The target is a tautomerase family protein from Actinomycetes.

Target sequence: MPIYTCTTTAQGTLRAGAKGDLAAEITRLHAEIKHVPPAYVNVVFSELPQDSVYVGGAPGSPLLIGGWAHRGHPQ

Starting nanobody, numbered sequentially along the chain: QVQLQESGGGLVQPGGSLRLSCAASGSNIRYVLMGWYRQAPGKQRELVAAIIREGTTDYADSVKGRFTISRDNAKNTVYLQMNSLKPEDTAVYYCTAFDFLSARNYWGQGTQVTVSS

This is the structural model for those sequences.
């Protein structure tokens, strides 16, 4: 099953309503392009402590979206 | 390869306005999320505004009511209209996009915005 992981710190996180809309859009696009039922698509949001995420060598991060390559079947 | 090119930065007086543009180059790209982040010297990169689709936007509290994000899907371009600018808005502004087909996040090189008397 496809799993999309969106990982941020608090400074880069979306509000809950925007997270729901992003998850819906990811689900719609994946189901359309891969011809699978939307129910197969999983979207997970996580927020990490500031000292657990670095971007370009600096603490903190923007919203990061994990790829769909994680289908529950190794390539 | 996808490249993002920001434009529209510059020097502006407090209370002024700027409009940033970010054009995505590359073929057959469908972006799920486009947005603007900023980084002032010595500070963390922070989310300014994000857009998922035309009616779905999110803003940092510090810019709500002053900044507006929009996108032109036909051109793969995102805009940031910045009104009522303050000195604390001084930063390098970076465009970002997530391309669904490549499953990659892209960042622009940044455009400097300086708000000072």
């Amino acid at each position: 099953m496809p799993i999309y992981t969106c990982t941020t710190t608090a400074q880069g996180t979306l509000r809950a309503g925007a997270k729901g809309d992003l998850a819906a859009e990811i689900t719609r696009l994946h189901a359309e392009i891969k011809h699978v039922p939307p129910a197969y698509v999983n979207v997970v949001f996580s927020e990490l402590p500031q000292d657990s995420v670095y971007v370009g060598g600096a603490p903190g991060s923007p919203l990061l979206i994990g790829g769909w390559a994680h289908r529950g079947h190794p390539q | 390869q996808v490249q993002l090119q920001e434009s529209g930065g510059g020097l502006v007086q407090p209370g002024g306005s700027l409009r940033l543009s970010c054009a995505a180059s590359g073929s057959n790209i469908r972006y799920v999320l486009m947005g603007w982040y900023r980084q002032a010297p010595g500070k963390q990169r922070e989310l300014v505004a994000a857009i998922i689709r035309e009616g779905t936007t999110d803003y940092a509290d510090s810019v709500k009511g002053r900044f507006t994000i929009s996108r032109d899907n036909a051109k793969n371009t995102v805009y940031l209209q910045m009104n009522s600018l303050k000195p604390e808005d001084t930063a390098v502004y970076y465009c970002t996009a997530f391309d669904f087909l490549s499953a990659r996040n892209y960042w622009g090189q940044g455009t400097q915005v300086t708000v000072s008397s």

All structures and outcomes here are computed predictions, and none has been measured experimentally.

## Candidate 1: Leu101Arg

Binder Leu101, in CDR3, only grazes target Ile33. How would you describe the impact of Leu101Arg on binding?

Prediction: Negligible, most likely, so the starting design remains the parent sequence, the one that receives the next swap. Arg101 just brushes target Ile33 and Lys34, probably too lightly for its charge to matter.

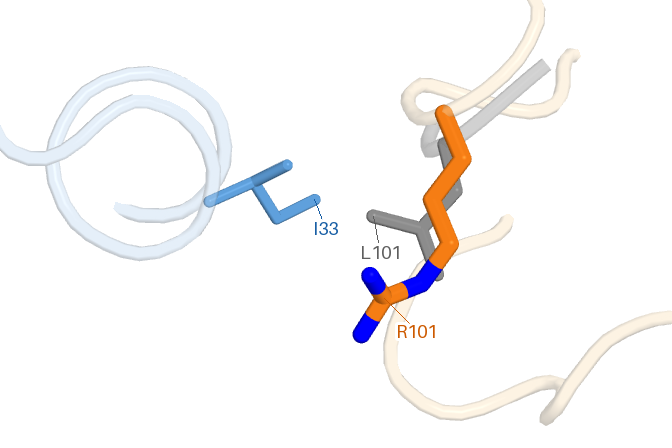
Leu101Arg beside target Ile33, with the old side chain gray, the new one orange and the target blue. The close-ups each come from a single predicted structure, whose polar contacts are dashed; some don't hold up in repeat predictions, and the text doesn't count them.

## Candidate 2: Val32Phe

Binder Val32, in CDR1, rests against target Leu22. Would you label Val32Phe a gain, a loss or neutral for binding?

Prediction: Loss. No reliable binding arrangement emerges, and the swap is dropped. The aromatic ring may be too large for the space that valine occupies.

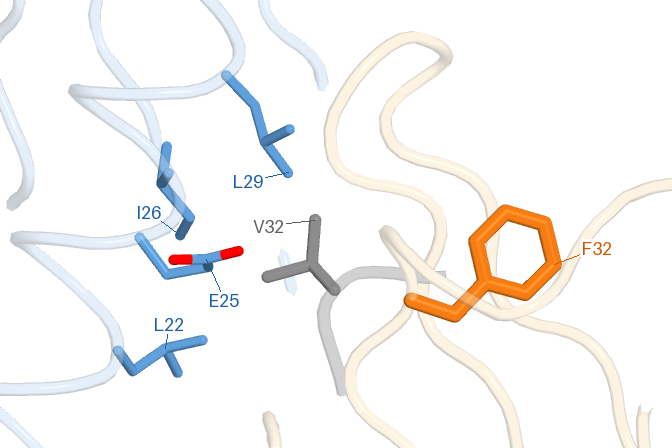
Val32Phe laid onto the earlier pose, with target Leu22, Glu25, Ile26 and Leu29.

## Candidate 3: Leu101Ile

This swap reshapes the CDR3 leucine that skims target Ile33. Would Leu101Ile make a stronger or a weaker binder?

Prediction: Neither; it seems equivalent, and the parent sequence stays. Isoleucine touches target Ile33 just as lightly, suggesting that branching matters little here.

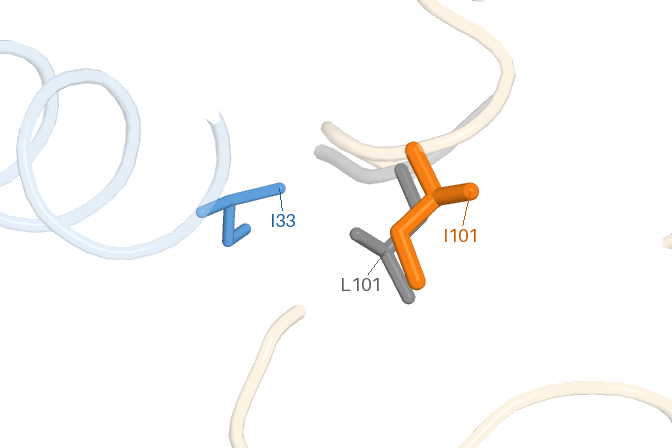
Leu101Ile beside target Ile33.

## Candidate 4: Asp58Tyr

Binder Asp58, in CDR2, lies against target Leu14, Arg15 and Ala18, forming a salt bridge with the arginine and a hydrogen bond to its backbone. Does Asp58Tyr bind less well than the parent sequence?

Prediction: Yes, less well. The candidate cannot be placed on the target with confidence. Neutral, bulky tyrosine cannot form the salt bridge, which plausibly explains the loss.

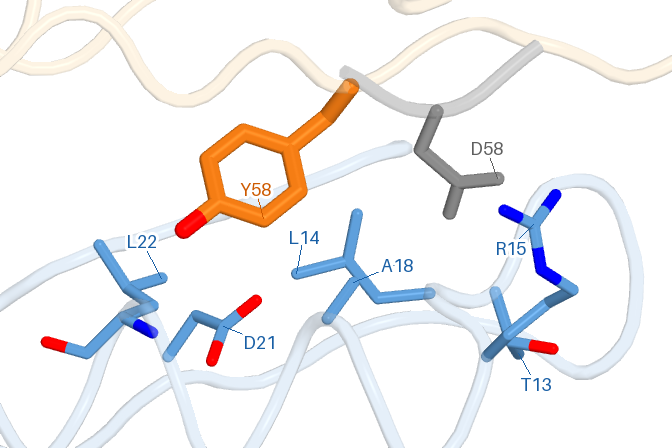
Asp58Tyr with target Leu14, Arg15, Ala18 and their neighbors.

## Candidate 5: Arg53Trp+Asp58His

In CDR2, Arg53 makes only glancing contact with target Glu25, while Asp58 pairs with target Arg15. Does Arg53Trp+Asp58His gain or lose affinity?

Prediction: It loses a great deal, and no dependable pose is found. Histidine is probably a poor substitute for an acid facing arginine, though the large tryptophan may share the blame.

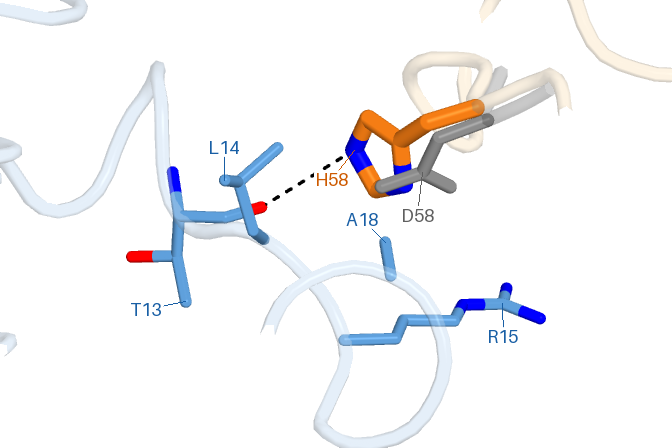
Asp58His with target Thr13, Leu14, Arg15 and Ala18.

## Candidate 6: Leu101Lys

Lysine brings a flexible, charged side chain to the CDR3 position where leucine grazes target Ile33. How would you describe the impact of Leu101Lys on binding?

Prediction: Negligible, most likely, and leucine stays. The Lys101 backbone hydrogen-bonds to target Lys34, while binder Leu47 loses its backbone bond to target Gln11. Such shifts may cancel out, and the side chain at 101 again seems unimportant.

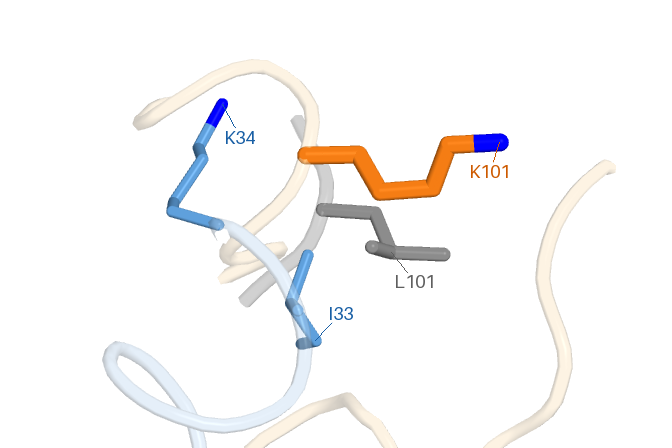
Leu101Lys beside target Ile33 and Lys34.

## Candidate 7: Ile52Phe+Thr56Asp

In CDR2, Ile52 sits against a target helix at Ala18, Asp21, Leu22 and Glu25, and binder Thr56 touches the same Asp21. Is Ile52Phe+Thr56Asp a gain, a loss or neutral for binding?

Prediction: A large loss, leaving the pose uncertain. Phenylalanine may crowd the helix, and the new aspartate may repel target Asp21. The two effects cannot be separated here.

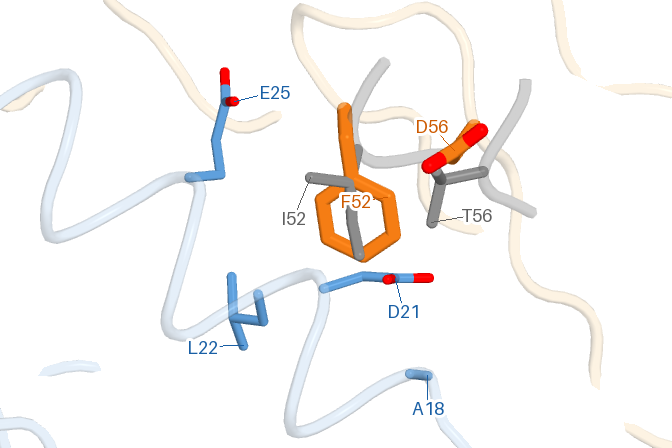
Ile52Phe+Thr56Asp with target Ala18, Asp21, Leu22 and Glu25.

## Candidate 8: Phe100Leu+Ala103Thr

In CDR3, Phe100 contacts target Tyr4, Leu29, His30 and Ile33, while binder Ala103 scarcely reaches target Gly67. Would Phe100Leu+Ala103Thr make a stronger or a weaker binder?

Prediction: Stronger, it seems, and it becomes the parent sequence. Leu100 keeps the ring's partners except target Ile33, which binder Leu101 now covers. Thr103 settles against target Gly67, and binder Phe98 reaches target Tyr4. A smaller hydrophobic residue at 100 may let the loop fit more closely, but neither swap is tested alone.

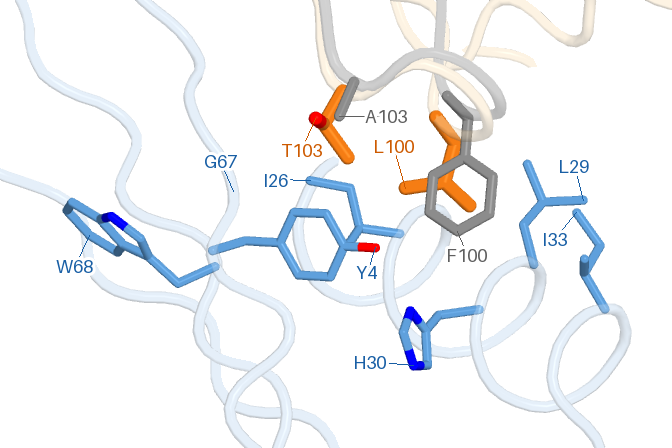
Phe100Leu+Ala103Thr with target Tyr4, Leu29, His30, Ile33, Gly67 and their neighbors.

## Candidate 9: Asp58Leu

Leucine resembles binder Asp58 in shape, with methyl groups replacing the oxygens that engage target Arg15. Does Asp58Leu bind less well than the parent sequence?

Prediction: Yes, far less well, with no trustworthy placement on the target. Shape is apparently insufficient, since leucine's side chain offers neither a salt bridge nor a hydrogen bond.

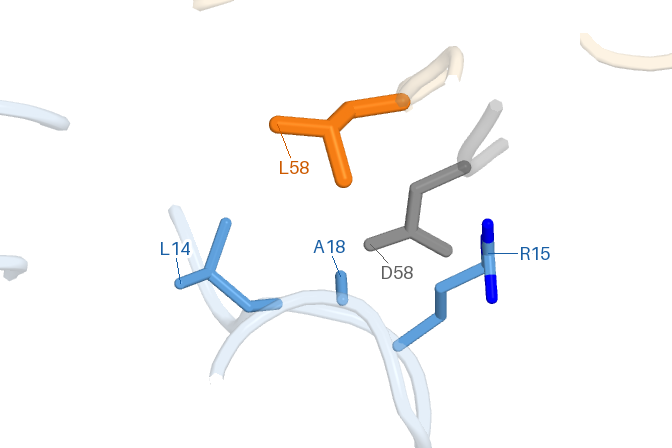
Asp58Leu with target Leu14, Arg15 and Ala18.

## Candidate 10: Arg53Pro+Phe98Ser

In the current parent sequence, Arg53 forms a salt bridge with target Glu25, though it also lies near the like-charged target Arg28. Phe98, in CDR3, contacts target Tyr4 and Ile65. Does Arg53Pro+Phe98Ser gain or lose affinity?

Prediction: It loses affinity. Pro53 still touches target Glu25 but cannot pair with its charge, and Ser98 keeps target Ile65 while losing Tyr4. Either the missing salt bridge or the reduced hydrophobic packing could be responsible.

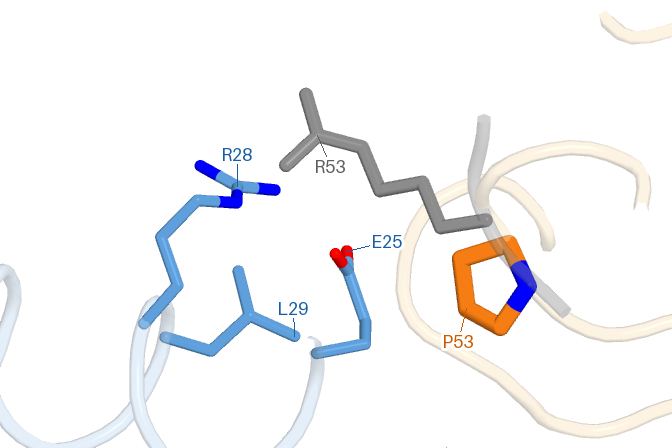
Arg53Pro with target Glu25, Arg28 and Leu29.

## Candidate 11: Arg53Val+Leu100Met

Binder Arg53 pairs with target Glu25, and binder Leu100 nestles among target Tyr4, Leu29 and His30. How would you describe the impact of Arg53Val+Leu100Met on binding?

Prediction: Negative, most likely. The nanobody adopts a different pose, with Val53 on target Ile65 and Gly66, and Met100 on target Leu22 and Ile65. Losing the salt bridge may loosen the original arrangement, but the move obscures each swap's role.

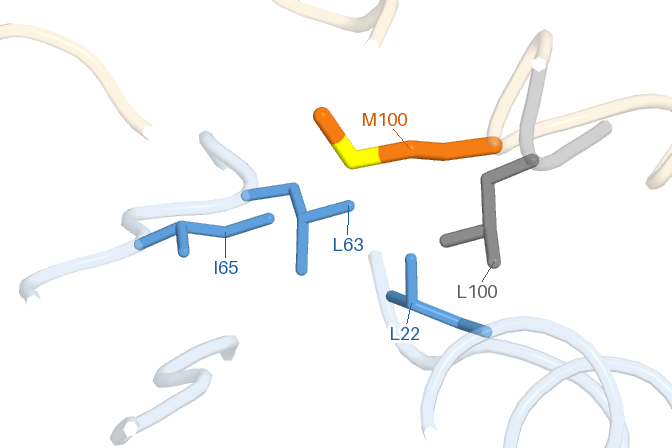
Leu100Met with target Leu22, Leu63 and Ile65, the old binder laid onto the new pose.

## Candidate 12: Ile52Lys+Thr56Glu

These swaps put charges where binder Ile52 meets target Ala18, Asp21, Leu22 and Glu25, and where binder Thr56 meets target Asp21. Is Ile52Lys+Thr56Glu a gain, a loss or neutral for binding?

Prediction: A large loss, and no convincing complex forms. Although lysine could pair with the helix's acids, it may suit target Leu22 poorly. Glutamate at 56, like aspartate, may repel target Asp21.

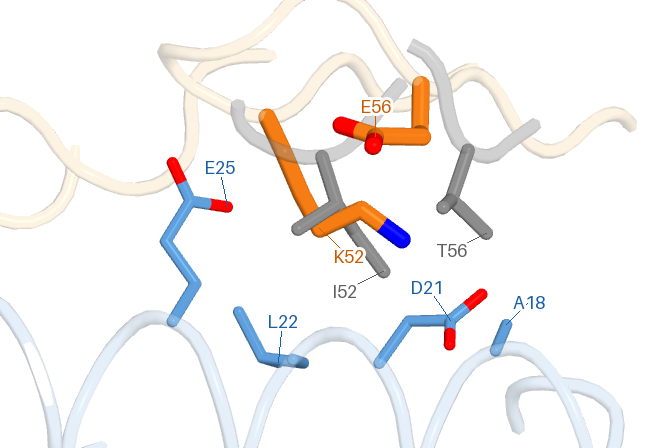
Ile52Lys+Thr56Glu with target Ala18, Asp21, Leu22 and Glu25.

## Candidate 13: Ile52Leu

Here only the branching changes in the CDR2 side chain that touches target Ala18, Asp21, Leu22 and Glu25. Would Ile52Leu make a stronger or a weaker binder?

Prediction: Stronger, it seems, and the swap joins the parent sequence. Leu52 gives up target Ala18 but keeps the other partners. Farther away, binder Phe98 reaches target Ile26, while binder Thr103 gains contact with target Tyr4 and a backbone hydrogen bond with target Gly67. Leucine's shape may let the whole binding face seat better.

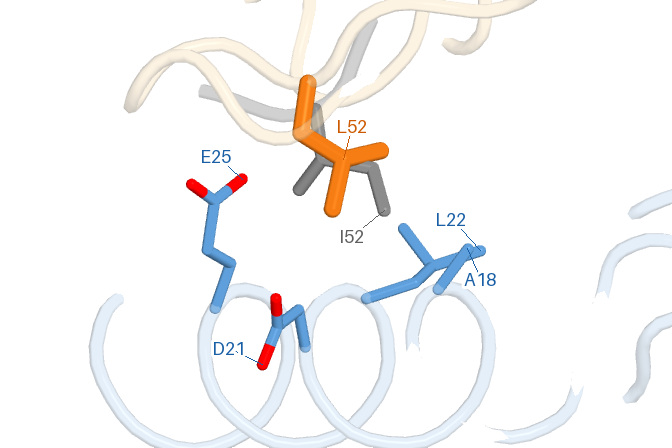
Ile52Leu with target Ala18, Asp21, Leu22 and Glu25.

## Candidate 14: Leu33Val+Thr96Val

Leu33, in CDR1, leans on target Leu22, while Thr96, in CDR3, only brushes target Leu63. Does Leu33Val+Thr96Val bind less well than the parent sequence?

Prediction: Yes, far less well. Val33 touches target Leu22 and Ile65, and Val96 grazes target Leu64. Binder Phe98 loses target Ile26, and binder Thr103 loses its packing and backbone bond with target Gly67. CDR3 may be displaced, though the contacts do not fully explain so large a drop.

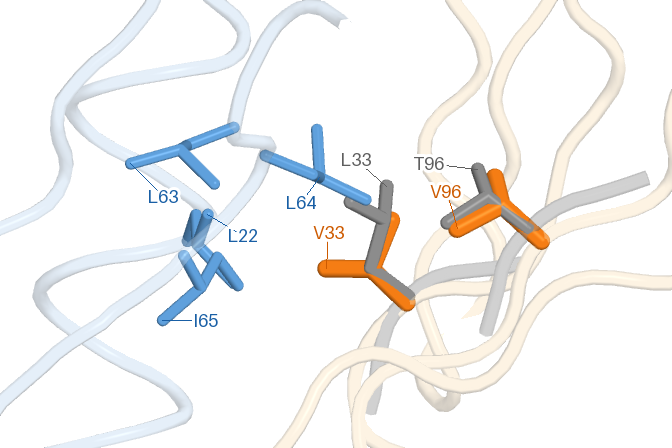
Leu33Val+Thr96Val with target Leu22, Leu63, Leu64 and Ile65.

## Candidate 15: Thr57Ile+Thr103Ala

Thr57, in CDR2, has no lasting target contact. Binder Thr103 touches target Tyr4 and Gly67, bonding to the glycine backbone to backbone. Does Thr57Ile+Thr103Ala gain or lose affinity?

Prediction: It gains affinity, and both swaps are carried forward. The Ile57 backbone hydrogen-bonds to target Arg15, perhaps steadying CDR2. Ala103 loses target Tyr4 but keeps the packing and bond with Gly67, so those do not require threonine. Neither swap can be credited alone.

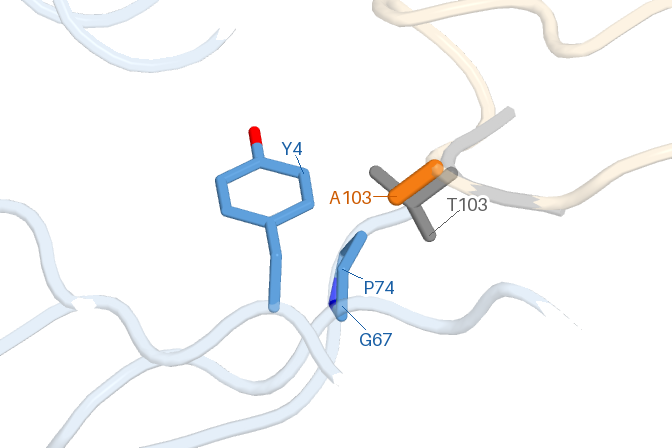
Thr103Ala with target Tyr4, Gly67 and Pro74.

## Candidate 16: Asp58Leu+Leu100Met

Binder Asp58 holds target Arg15 through its salt bridge and hydrogen bond, and binder Leu100 now contacts target Tyr4, Ile26 and Leu29. How would you describe the impact of Asp58Leu+Leu100Met on binding?

Prediction: Strongly negative, most likely, with no reliable pose. Asp58Leu alone is similarly damaging in candidate 9, so losing the acid probably suffices. Methionine's contribution is unclear.

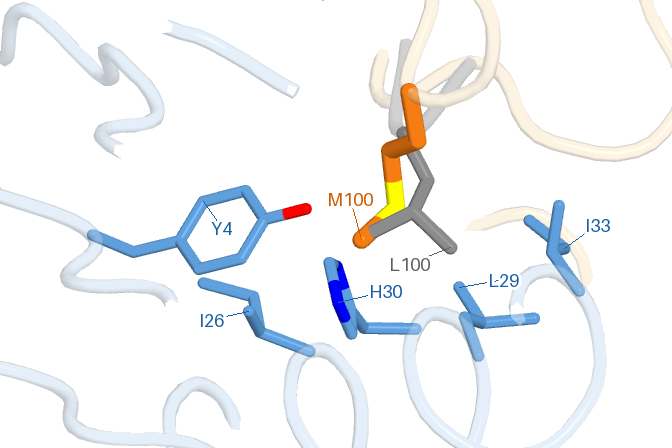
Leu100Met with target Tyr4, Ile26, Leu29, His30 and Ile33.

## What the predictions favor

The best design is candidate 15, predicted to bind far better than the start. It carries Ile52Leu+Thr57Ile+Phe100Leu, with position 103 back at alanine.

Final sequence: QVQLQESGGGLVQPGGSLRLSCAASGSNIRYVLMGWYRQAPGKQRELVAAILREGTIDYADSVKGRFTISRDNAKNTVYLQMNSLKPEDTAVYYCTAFDLLSARNYWGQGTQVTVSS

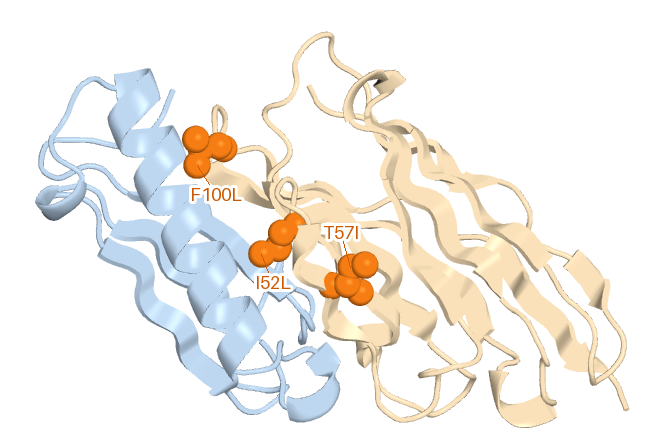
The final complex, with the target pale blue, the binder pale orange and side chains that differ from the start as orange spheres.

The predictions favor medium-sized hydrophobic side chains against the target's helix: binder Leu33 and Leu52 on target Leu22, and binder Leu100 on target Ile26 and Leu29. They also favor keeping aromatic Phe98 against target Tyr4, Ile26 and Ile65. The clearest polar requirement is binder Asp58 facing target Arg15, which the backbone of binder Ile57 also engages.

Along the target's strand, binder Ala103 and Asn105 make backbone hydrogen bonds with target Gly67 and Ile65. Framework Tyr37, Gln44, Leu47 and Trp107 add modelled contacts, though no swap tests them. Binder position 101 tolerates both hydrophobic and positively charged residues.

The predictions argue against replacing binder Asp58 or putting a bulky ring at 32. On the less direct evidence of paired swaps, they also disfavor acids at 56, phenylalanine or lysine at 52, serine at 98, methionine at 100, the loss of Arg53, and valines at both 33 and 96.